# Substitutions in an antibody Fv modelled against a YcgL domain-containing protein

The starting design is an antibody Fv that sits across a strand and the following loop of its target, a YcgL domain-containing protein. Its heavy chain (HC) covers the strand and part of the loop, while its light chain (LC) meets the loop's charged stretch. All structures and binding outcomes here are computed predictions, not measurements.

Target sequence: MLVHIFRGPGRVFGFTADAAAANLPAKFSPWVPFKSVELNRDEPTPGVDPAACLDDIEKHGFHITDAHVRITDTVV

Starting design: VH: QVQLVQSGAEVKKPGSSVKVSCKASGYNFSIYTMNWVRQAPGQGLEYLGIILPETGQTNYNEKFKGRVTITADKSTSTAYMELSSLRSEDTAVYYCARYGSSKSEGGYGLAVWGQGTMVTVSS VL: DVVMTQSPLSLPVTLGQPASISCRSSQSLLYSYGKNRLYWFQQRPGQSPRRLIYQGSNRVSGVPDRFSGSGSGTDFTLKISRVEAEDVGVYYCMQRSPNLYTFGQGTKLEIK

Co-folded model of the target and the binder:
Amino acid sequence: MLVHIFRGPGRVFGFTADAAAANLPAKFSPWVPFKSVELNRDEPTPGVDPAACLDDIEKHGFHITDAHVRITDTVV
Amino acid sequence: QVQLVQSGAEVKKPGSSVKVSCKASGYNFSIYTMNWVRQAPGQGLEYLGIILPETGQTNYNEKFKGRVTITADKSTSTAYMELSSLRSEDTAVYYCARYGSSKSEGGYGLAVWGQGTMVTVSS
Amino acid sequence: DVVMTQSPLSLPVTLGQPASISCRSSQSLLYSYGKNRLYWFQQRPGQSPRRLIYQGSNRVSGVPDRFSGSGSGTDFTLKISRVEAEDVGVYYCMQRSPNLYTFGQGTKLEIK
Repeated sequence: MLVHIFRGPGRVFGFTADAAAANLPAKFSPWVPFKSVELNRDEPTPGVDPAACLDDIEKHGFHITDAHVRITDTVV
Repeated sequence: QVQLVQSGAEVKKPGSSVKVSCKASGYNFSIYTMNWVRQAPGQGLEYLGIILPETGQTNYNEKFKGRVTITADKSTSTAYMELSSLRSEDTAVYYCARYGSSKSEGGYGLAVWGQGTMVTVSS
Repeated sequence: DVVMTQSPLSLPVTLGQPASISCRSSQSLLYSYGKNRLYWFQQRPGQSPRRLIYQGSNRVSGVPDRFSGSGSGTDFTLKISRVEAEDVGVYYCMQRSPNLYTFGQGTKLEIK
């Protein structure tokens, strides 16, 4: 699945299949475009858990991370 | 058609470094992960690490104790694996590999492999 | 740290006979949606590895139906119902964690 990543306030990141970010929670607005990646729940991906991310997108329409789980991975 | 073409064989001295390249074609290189695996002669497969070129993020197998560095150049669609402080036991074929390029086949996992690069470490 | 243990490490088989390869994981590979993070690879002599089975039991397109994967959690089996000459090679199980892959030691299948 192509997943679009948006930066919220502080270190909050939002993940959605919607390129316009229309479904991201308004309480973290404004959402700023950041990057896009191809996620597959069966593949390891540095900086995100693909299974958890895609499950949240399926259940809720989006996935939100906070500052202590950075997109840039500094530890294996 | 997805292809991974690796650099040629190398002969290295102990204590030096080697940098193996993997040029990708047939897909959007930046948004898919790239993996590195090696195989010593007569031995099993050993996973080295992974990069997501879009972000530059990496994860490494701890067995290499900071000797491995994986990078990507998005402008040339090329991934690199550098192994430093080479020892004779680092003699192996080094592969780049990508997970399946087509969801229609149900082909998840390391589906596309480069041809391999033989690295020989000898005095 | 997920440890993958294969048995046997060497498997001599008579043509036309069944073969069975075991793979054990130190941690459960079961994840969301009841699927296992387990793959099987075949490496023929002088070739790059090729994927046979994904998610524990699903055959990759083009893999003969004499290959089957089974098991769940920590214990997995690759079966070849009737071994053919082209099946000679080394077979690996592989797990994926959220961040990395890990291979078993390999099982060398040889014809007696």

Numbering is sequential along each chain, not by an antibody scheme. Binder residues are marked HC or LC, and unmarked residues belong to the target.

Along the strand, HC I31 forms a backbone hydrogen bond with E38, HC E54 bonds through its backbone to K35, and HC T55 rests against K35. HC L52 spans V37 and P46, a proline also flanked by HC I50, HC Q57 and HC N59. In the loop, HC Y99 lies against N40 and E43. D42 receives hydrogen bonds from several LC residues and forms a salt bridge with LC R96.

Each candidate is compared with its parent, the best design up to that point.

## HC I51Y

The predicted effect of HC I51Y is negative. The CDR-H2 isoleucine only grazes P46, yet with tyrosine the complex cannot be placed reliably. So little contact does not explain the loss, although a large ring might disturb the loop that presents HC I50 and HC L52. The starting design remains the parent.

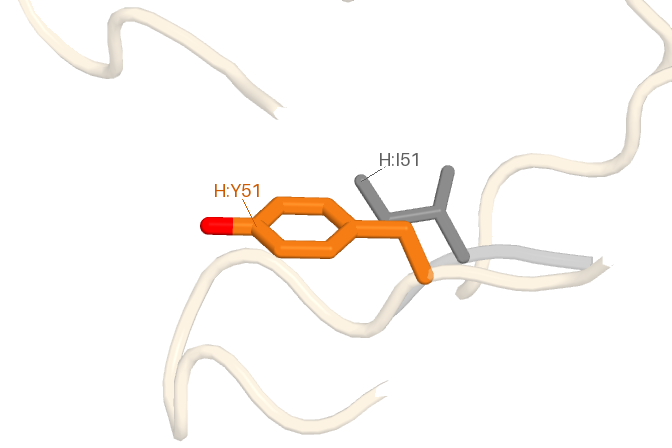
HC I51Y has no target residue close enough to draw; close-ups show the old side chain in gray, the new in orange and target residues in blue. The close-ups each come from a single predicted structure, whose polar contacts are dashed; a bond that most other predictions lack is treated as absent in the text.

## LC S32E and LC Y33Q

Together, LC S32E and LC Y33Q are predicted to be harmless but bring no gain. In CDR-L1, the glutamine gives up the tyrosine's packing against R41, while position 32 exchanges a marginal contact with D55 for one with R41. The aromatic contact appears dispensable, unless the glutamate compensates for it. Neither substitution is kept.

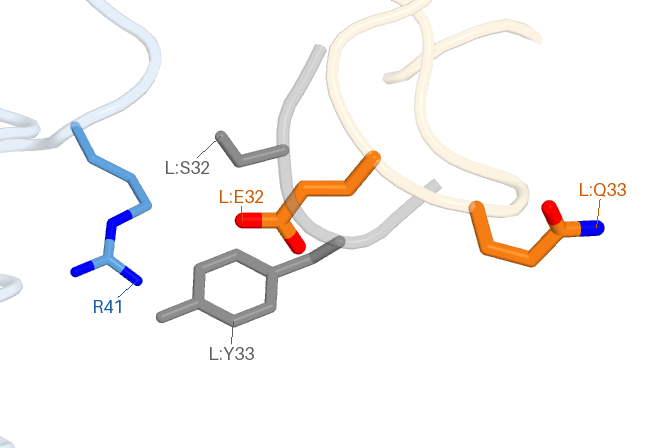
LC S32E and LC Y33Q are shown with R41, the old binder laid onto the new pose.

## HC Q57E

HC Q57E is expected to reduce affinity and is dropped. The CDR-H2 glutamine rests on P46, whereas the glutamate candidate has no dependable pose. Because the side chains are nearly the same shape, charge is the likely cause, perhaps through the cost of partly burying a carboxylate or through repulsion from nearby D73.

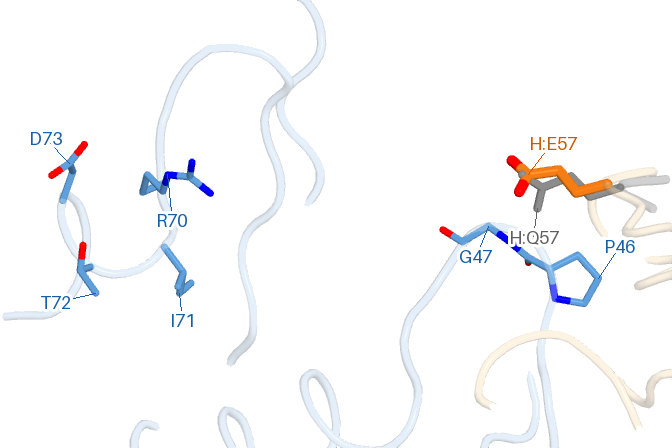
HC Q57E is shown with P46, G47 and R70 through D73.

## LC R96S

LC R96S gives a large predicted gain. The CDR-L3 arginine forms a salt bridge with D42, bonds to the backbone of R41 and D42, and lies along D42 through P44. Serine retains just the bond to the D42 backbone and the packing on P44.

The surroundings also adjust. LC Y39 moves its hydrogen bond from the backbone of D42 to the side chain, while LC Y31 loses its bond to D42 and HC Y108 its packing there. Arginine plausibly crowds this loop, at a cost its salt bridge does not repay. This candidate becomes the parent.

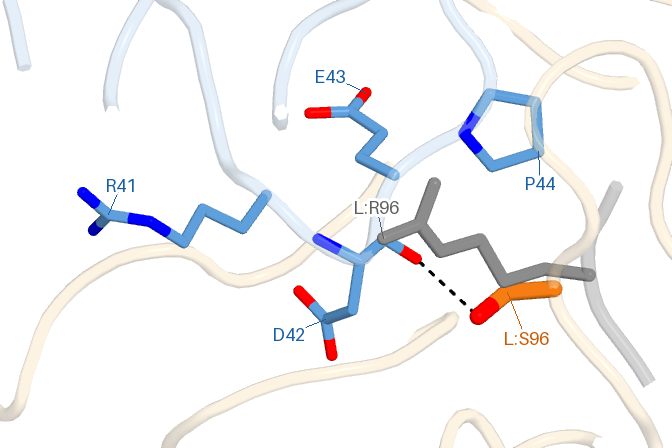
LC R96S is shown beside R41, D42, E43 and P44.

## LC Y39N

The LC Y39N candidate is inferior by the score. In the parent, this CDR-L1 tyrosine donates a hydrogen bond to D42, but asparagine makes no lasting target contact. Although also a donor, it is probably too short to reach the carboxylate. Tyrosine stays.

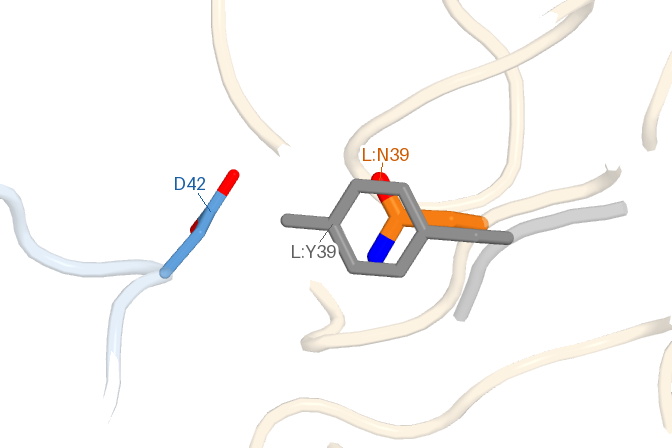
LC Y39N is shown with D42.

## HC Y32V

HC Y32V is predicted to be neutral. Valine packs against E38 from CDR-H1, as tyrosine does, suggesting that this contact needs neither a ring nor a hydroxyl. The parent is unchanged.

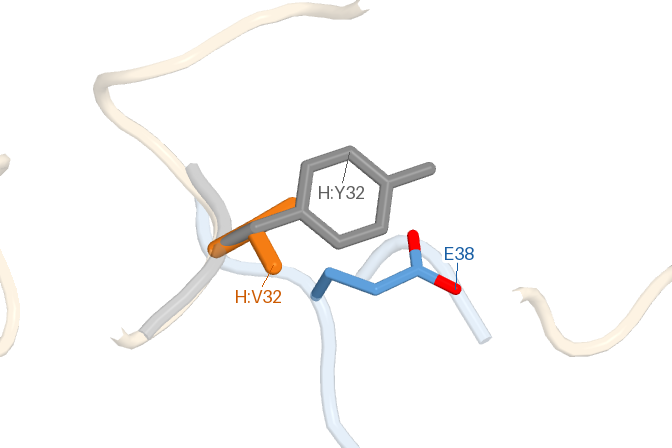
HC Y32V is shown next to E38.

## HC E54D and LC S96K

Combining HC E54D with LC S96K produces a large predicted loss. In the parent, HC E54 bonds through its backbone to K35 and lies against K35 and V37, while LC S96 holds the D42 backbone and touches P44. The candidate has no reliable pose.

Aspartate may shorten the reach along the strand, and lysine may restore the crowding suspected for arginine. The two effects cannot be separated, and both substitutions are discarded.

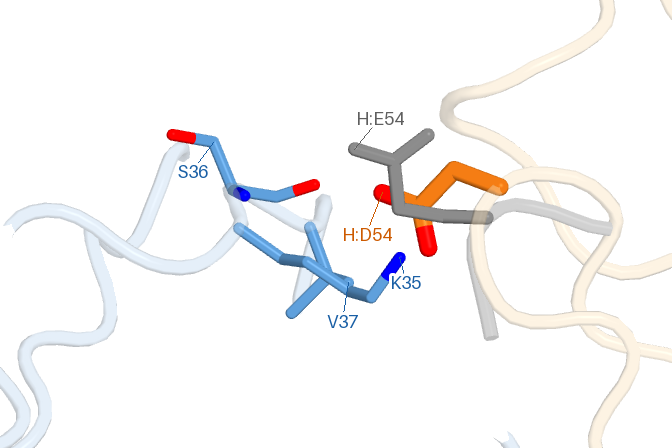
HC E54D is shown with K35, S36 and V37, the variant laid onto the parent's pose.

## HC T55H

HC T55H is predicted to be very harmful. The CDR-H2 threonine packs against K35 and I71 in the parent, and with histidine no convincing complex emerges. A rigid, polar ring may fit poorly against isoleucine and the aliphatic stem of lysine. The parent stands.

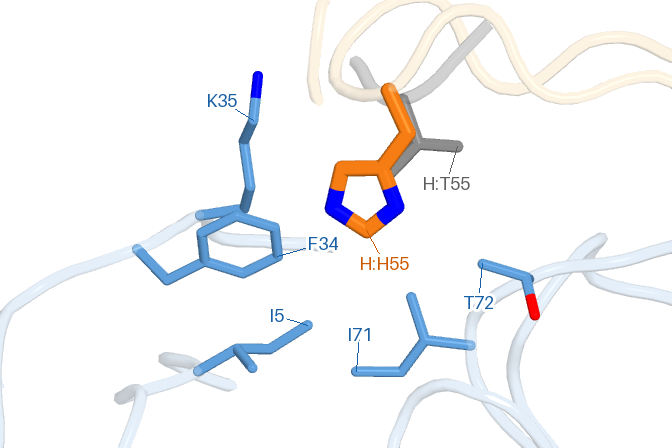
HC T55H is shown among I5, F34, K35, I71 and T72.

## HC L52F

The predicted effect of HC L52F is strongly negative. Leucine reaches from CDR-H2 to both V37 on the strand and P46 in the loop, whereas phenylalanine leaves the binding mode uncertain. Both are hydrophobic, so the likely problem is a space too tight for the larger, flat ring. Leucine is retained.

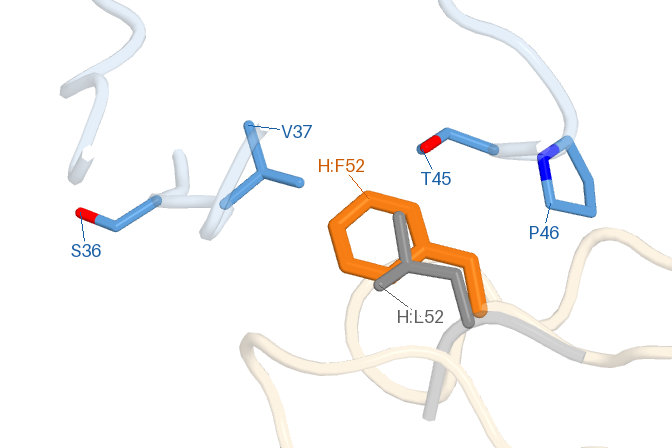
HC L52F is shown with S36, V37, T45 and P46.

## HC T55L

HC T55L is expected to enhance affinity. Leucine keeps threonine's contacts with K35 and I71 and adds V37, while HC Q57 gains packing on G47. A flexible aliphatic side chain seems to fill this largely nonpolar patch better, and the contrast with histidine suggests that shape and polarity matter more than added size. The substitution joins LC R96S in the new parent.

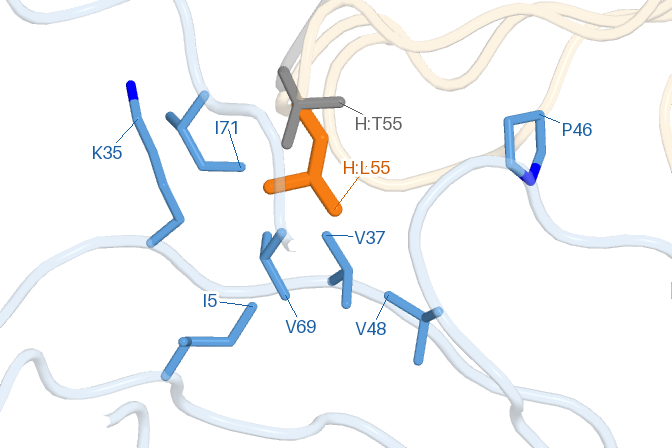
HC T55L is shown among I5, K35, V37, P46, V48, V69 and I71.

## HC Y32R and LC P98G

The pair HC Y32R and LC P98G is superior by the score. Arginine packs against E38 as tyrosine does, with no salt bridge evident. In CDR-L3, the parent's proline only brushes P44 and T45, and glycine brushes P44 alone.

The clearer changes lie elsewhere. LC R37 gains a salt bridge with D42, while LC Y39 loses its bond to D42, LC Y33 its packing on R41, and HC I50 its packing on P44. Added positive charge may suit this acidic surface, or glycine may let the LC settle differently, but neither substitution can be credited alone. Both are carried forward.

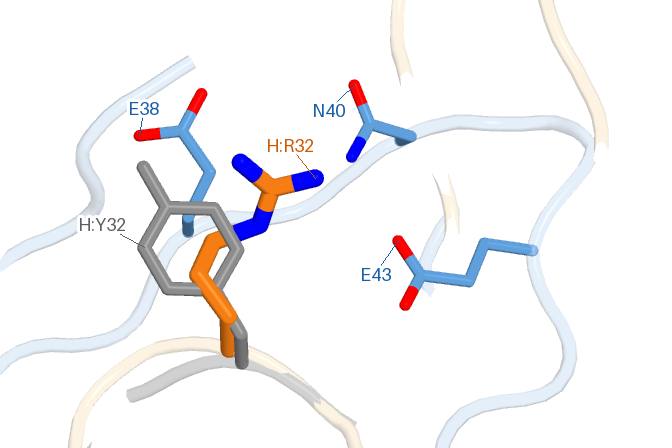
HC Y32R is shown with E38, N40 and E43.

## HC Q57N

HC Q57N leaves predicted affinity about the same. The shorter amide preserves the packing on P46 and G47 and adds a hydrogen bond to the P46 backbone. That bond may merely replace one made with water. The substitution is not adopted.

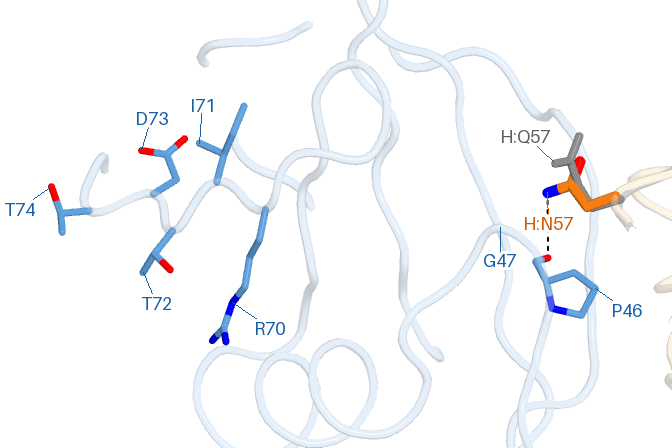
HC Q57N is shown with P46, G47 and R70 through T74.

## HC I50V and LC Y39V

The candidate with HC I50V and LC Y39V is level with the parent by the score. The smaller HC V50 still reaches P46. LC V39 has no steady contact, but the tyrosine it replaces now only skims D42. This may explain the contrast with LC Y39N, which removes a hydrogen bond from a parent lacking the LC R37 salt bridge. Neither valine is kept.

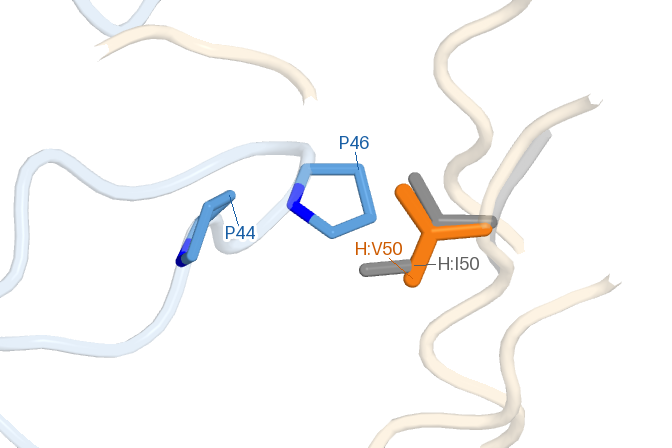
HC I50V is shown beside P44 and P46.

## HC Q57T

Neither a gain nor a loss is predicted for HC Q57T. Like asparagine, threonine lies against P46 and G47 and adds a bond to the P46 backbone. The position appears to accept uncharged side chains of different shapes. The parent keeps glutamine.

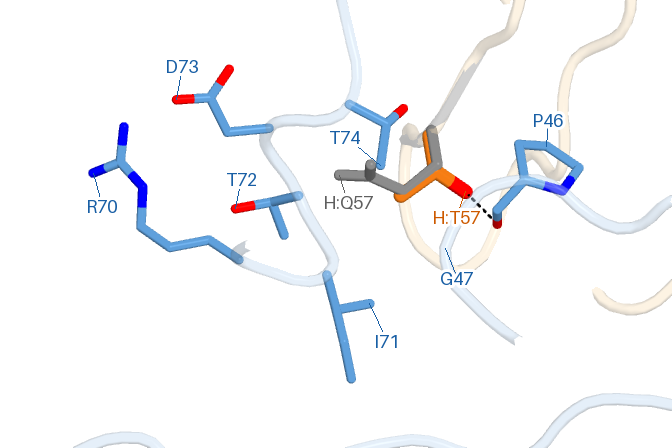
HC Q57T is shown near P46, G47 and R70 through T74.

## HC Y99F

HC Y99F is predicted to be harmless. Without its hydroxyl, the CDR-H3 ring loses contact with N40 but still covers D42 and E43. The hydroxyl therefore seems to contribute little, and the parent is unchanged.

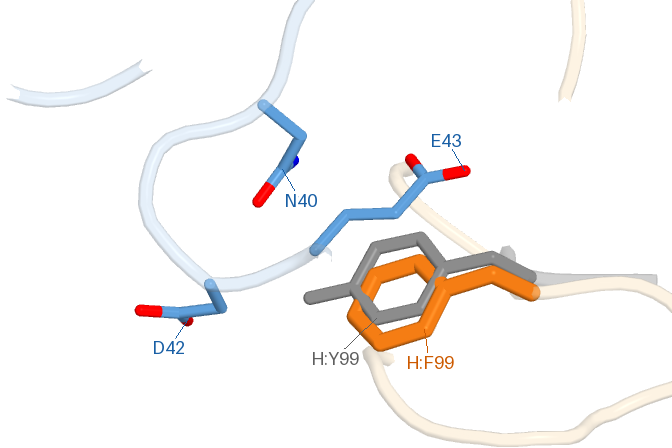
HC Y99F is shown with N40, D42 and E43.

## HC I50F and HC E54D

HC I50F with HC E54D is expected to reduce affinity sharply. The parent's isoleucine contacts P46 and its glutamate contacts K35 and V37, but the candidate cannot be positioned with confidence. Phenylalanine may crowd P46, and aspartate may pack less well along the strand. Both candidates containing HC E54D fare very poorly, which casts suspicion on it without isolating it. The pair is rejected.

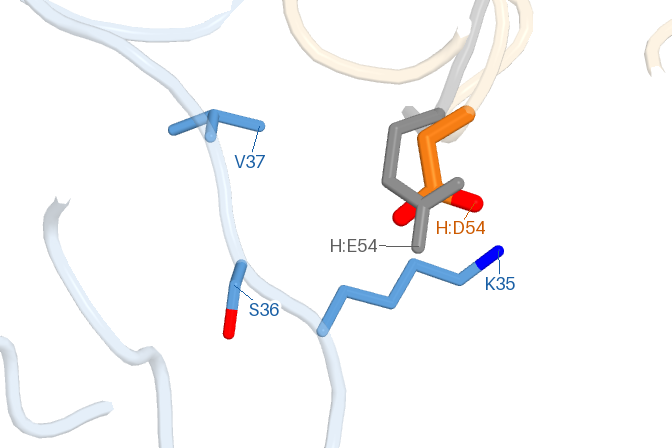
HC E54D is shown near K35, S36 and V37, with the variant superimposed on the parent's pose.

## HC Q57M and HC T58Y

The combined predicted effect of HC Q57M and HC T58Y is negligible. Methionine covers P46 and G47 as glutamine does, and tyrosine, like threonine, hardly reaches P46. Neighbouring HC N59 loses its packing on P46 with no evident net cost, so this end of CDR-H2 appears permissive. The parent stands.

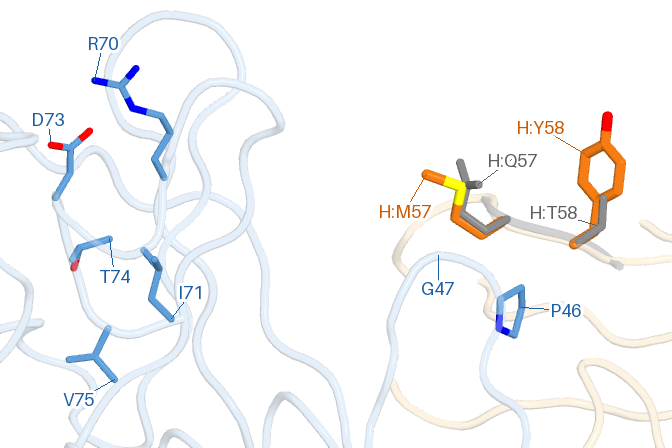
HC Q57M and HC T58Y are shown with P46, G47, R70, I71 and D73 through V75.

## LC Y31K

LC Y31K is expected to leave affinity essentially unchanged. The CDR-L1 tyrosine packs against D42 and hydrogen bonds to it in this parent, whereas lysine finds no stable contact. LC Y33 takes up both roles and also packs on R41, which may offset the loss. The substitution is not kept.

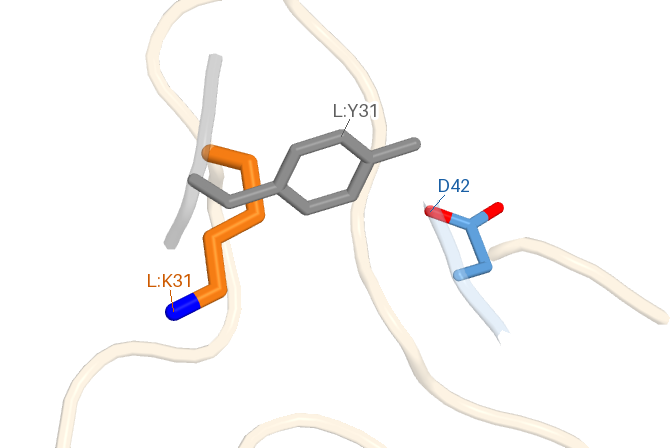
LC Y31K is shown beside D42.

## The design with HC Y32R, HC T55L, LC R96S and LC P98G

The best design overall carries these four substitutions. It is far superior to the start by the score, and its interface is predicted with confidence.

Final design: VH: QVQLVQSGAEVKKPGSSVKVSCKASGYNFSIRTMNWVRQAPGQGLEYLGIILPELGQTNYNEKFKGRVTITADKSTSTAYMELSSLRSEDTAVYYCARYGSSKSEGGYGLAVWGQGTMVTVSS VL: DVVMTQSPLSLPVTLGQPASISCRSSQSLLYSYGKNRLYWFQQRPGQSPRRLIYQGSNRVSGVPDRFSGSGSGTDFTLKISRVEAEDVGVYYCMQSSGNLYTFGQGTKLEIK

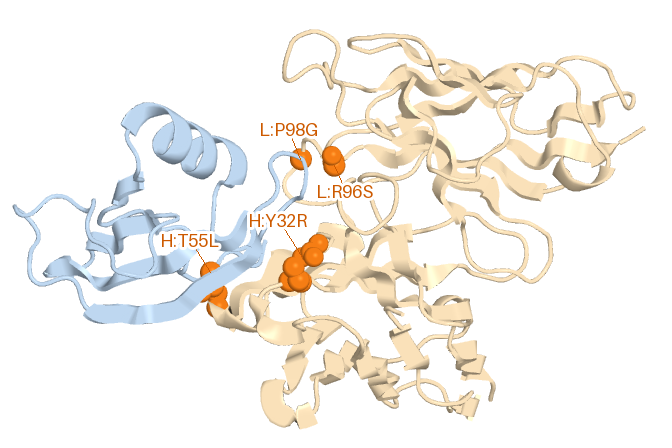
The whole final complex shows the target in pale blue, the binder in pale orange and side chains that differ from the start as orange spheres.

## What the predictions favor against this target

Along the strand, the predictions favor backbone hydrogen bonds from HC I31 and HC E54, supported by aliphatic packing. Leucine is the preferred residue among those tried at HC 52, between V37 and P46, and at HC 55, against K35 and V37. HC 50 accepts isoleucine or valine against P46.

At the acidic loop, they favor a small serine at LC 96, bonding to the D42 backbone beside P44. The D42 carboxylate is met by LC R37, LC Y31 and LC Q55, although its donors can trade places. Either tyrosine or phenylalanine serves at HC 99 over D42 and E43. HC 32 tolerates varied side chains, as does HC 57 when they are uncharged.

The predictions argue against bulky rings at HC 51, HC 52 and HC 55, glutamate at HC 57, arginine at LC 96, and removing a hydrogen bond to D42 with nothing to replace it. HC I50F, HC E54D and LC S96K also warrant caution, although the evidence against them comes only from paired substitutions.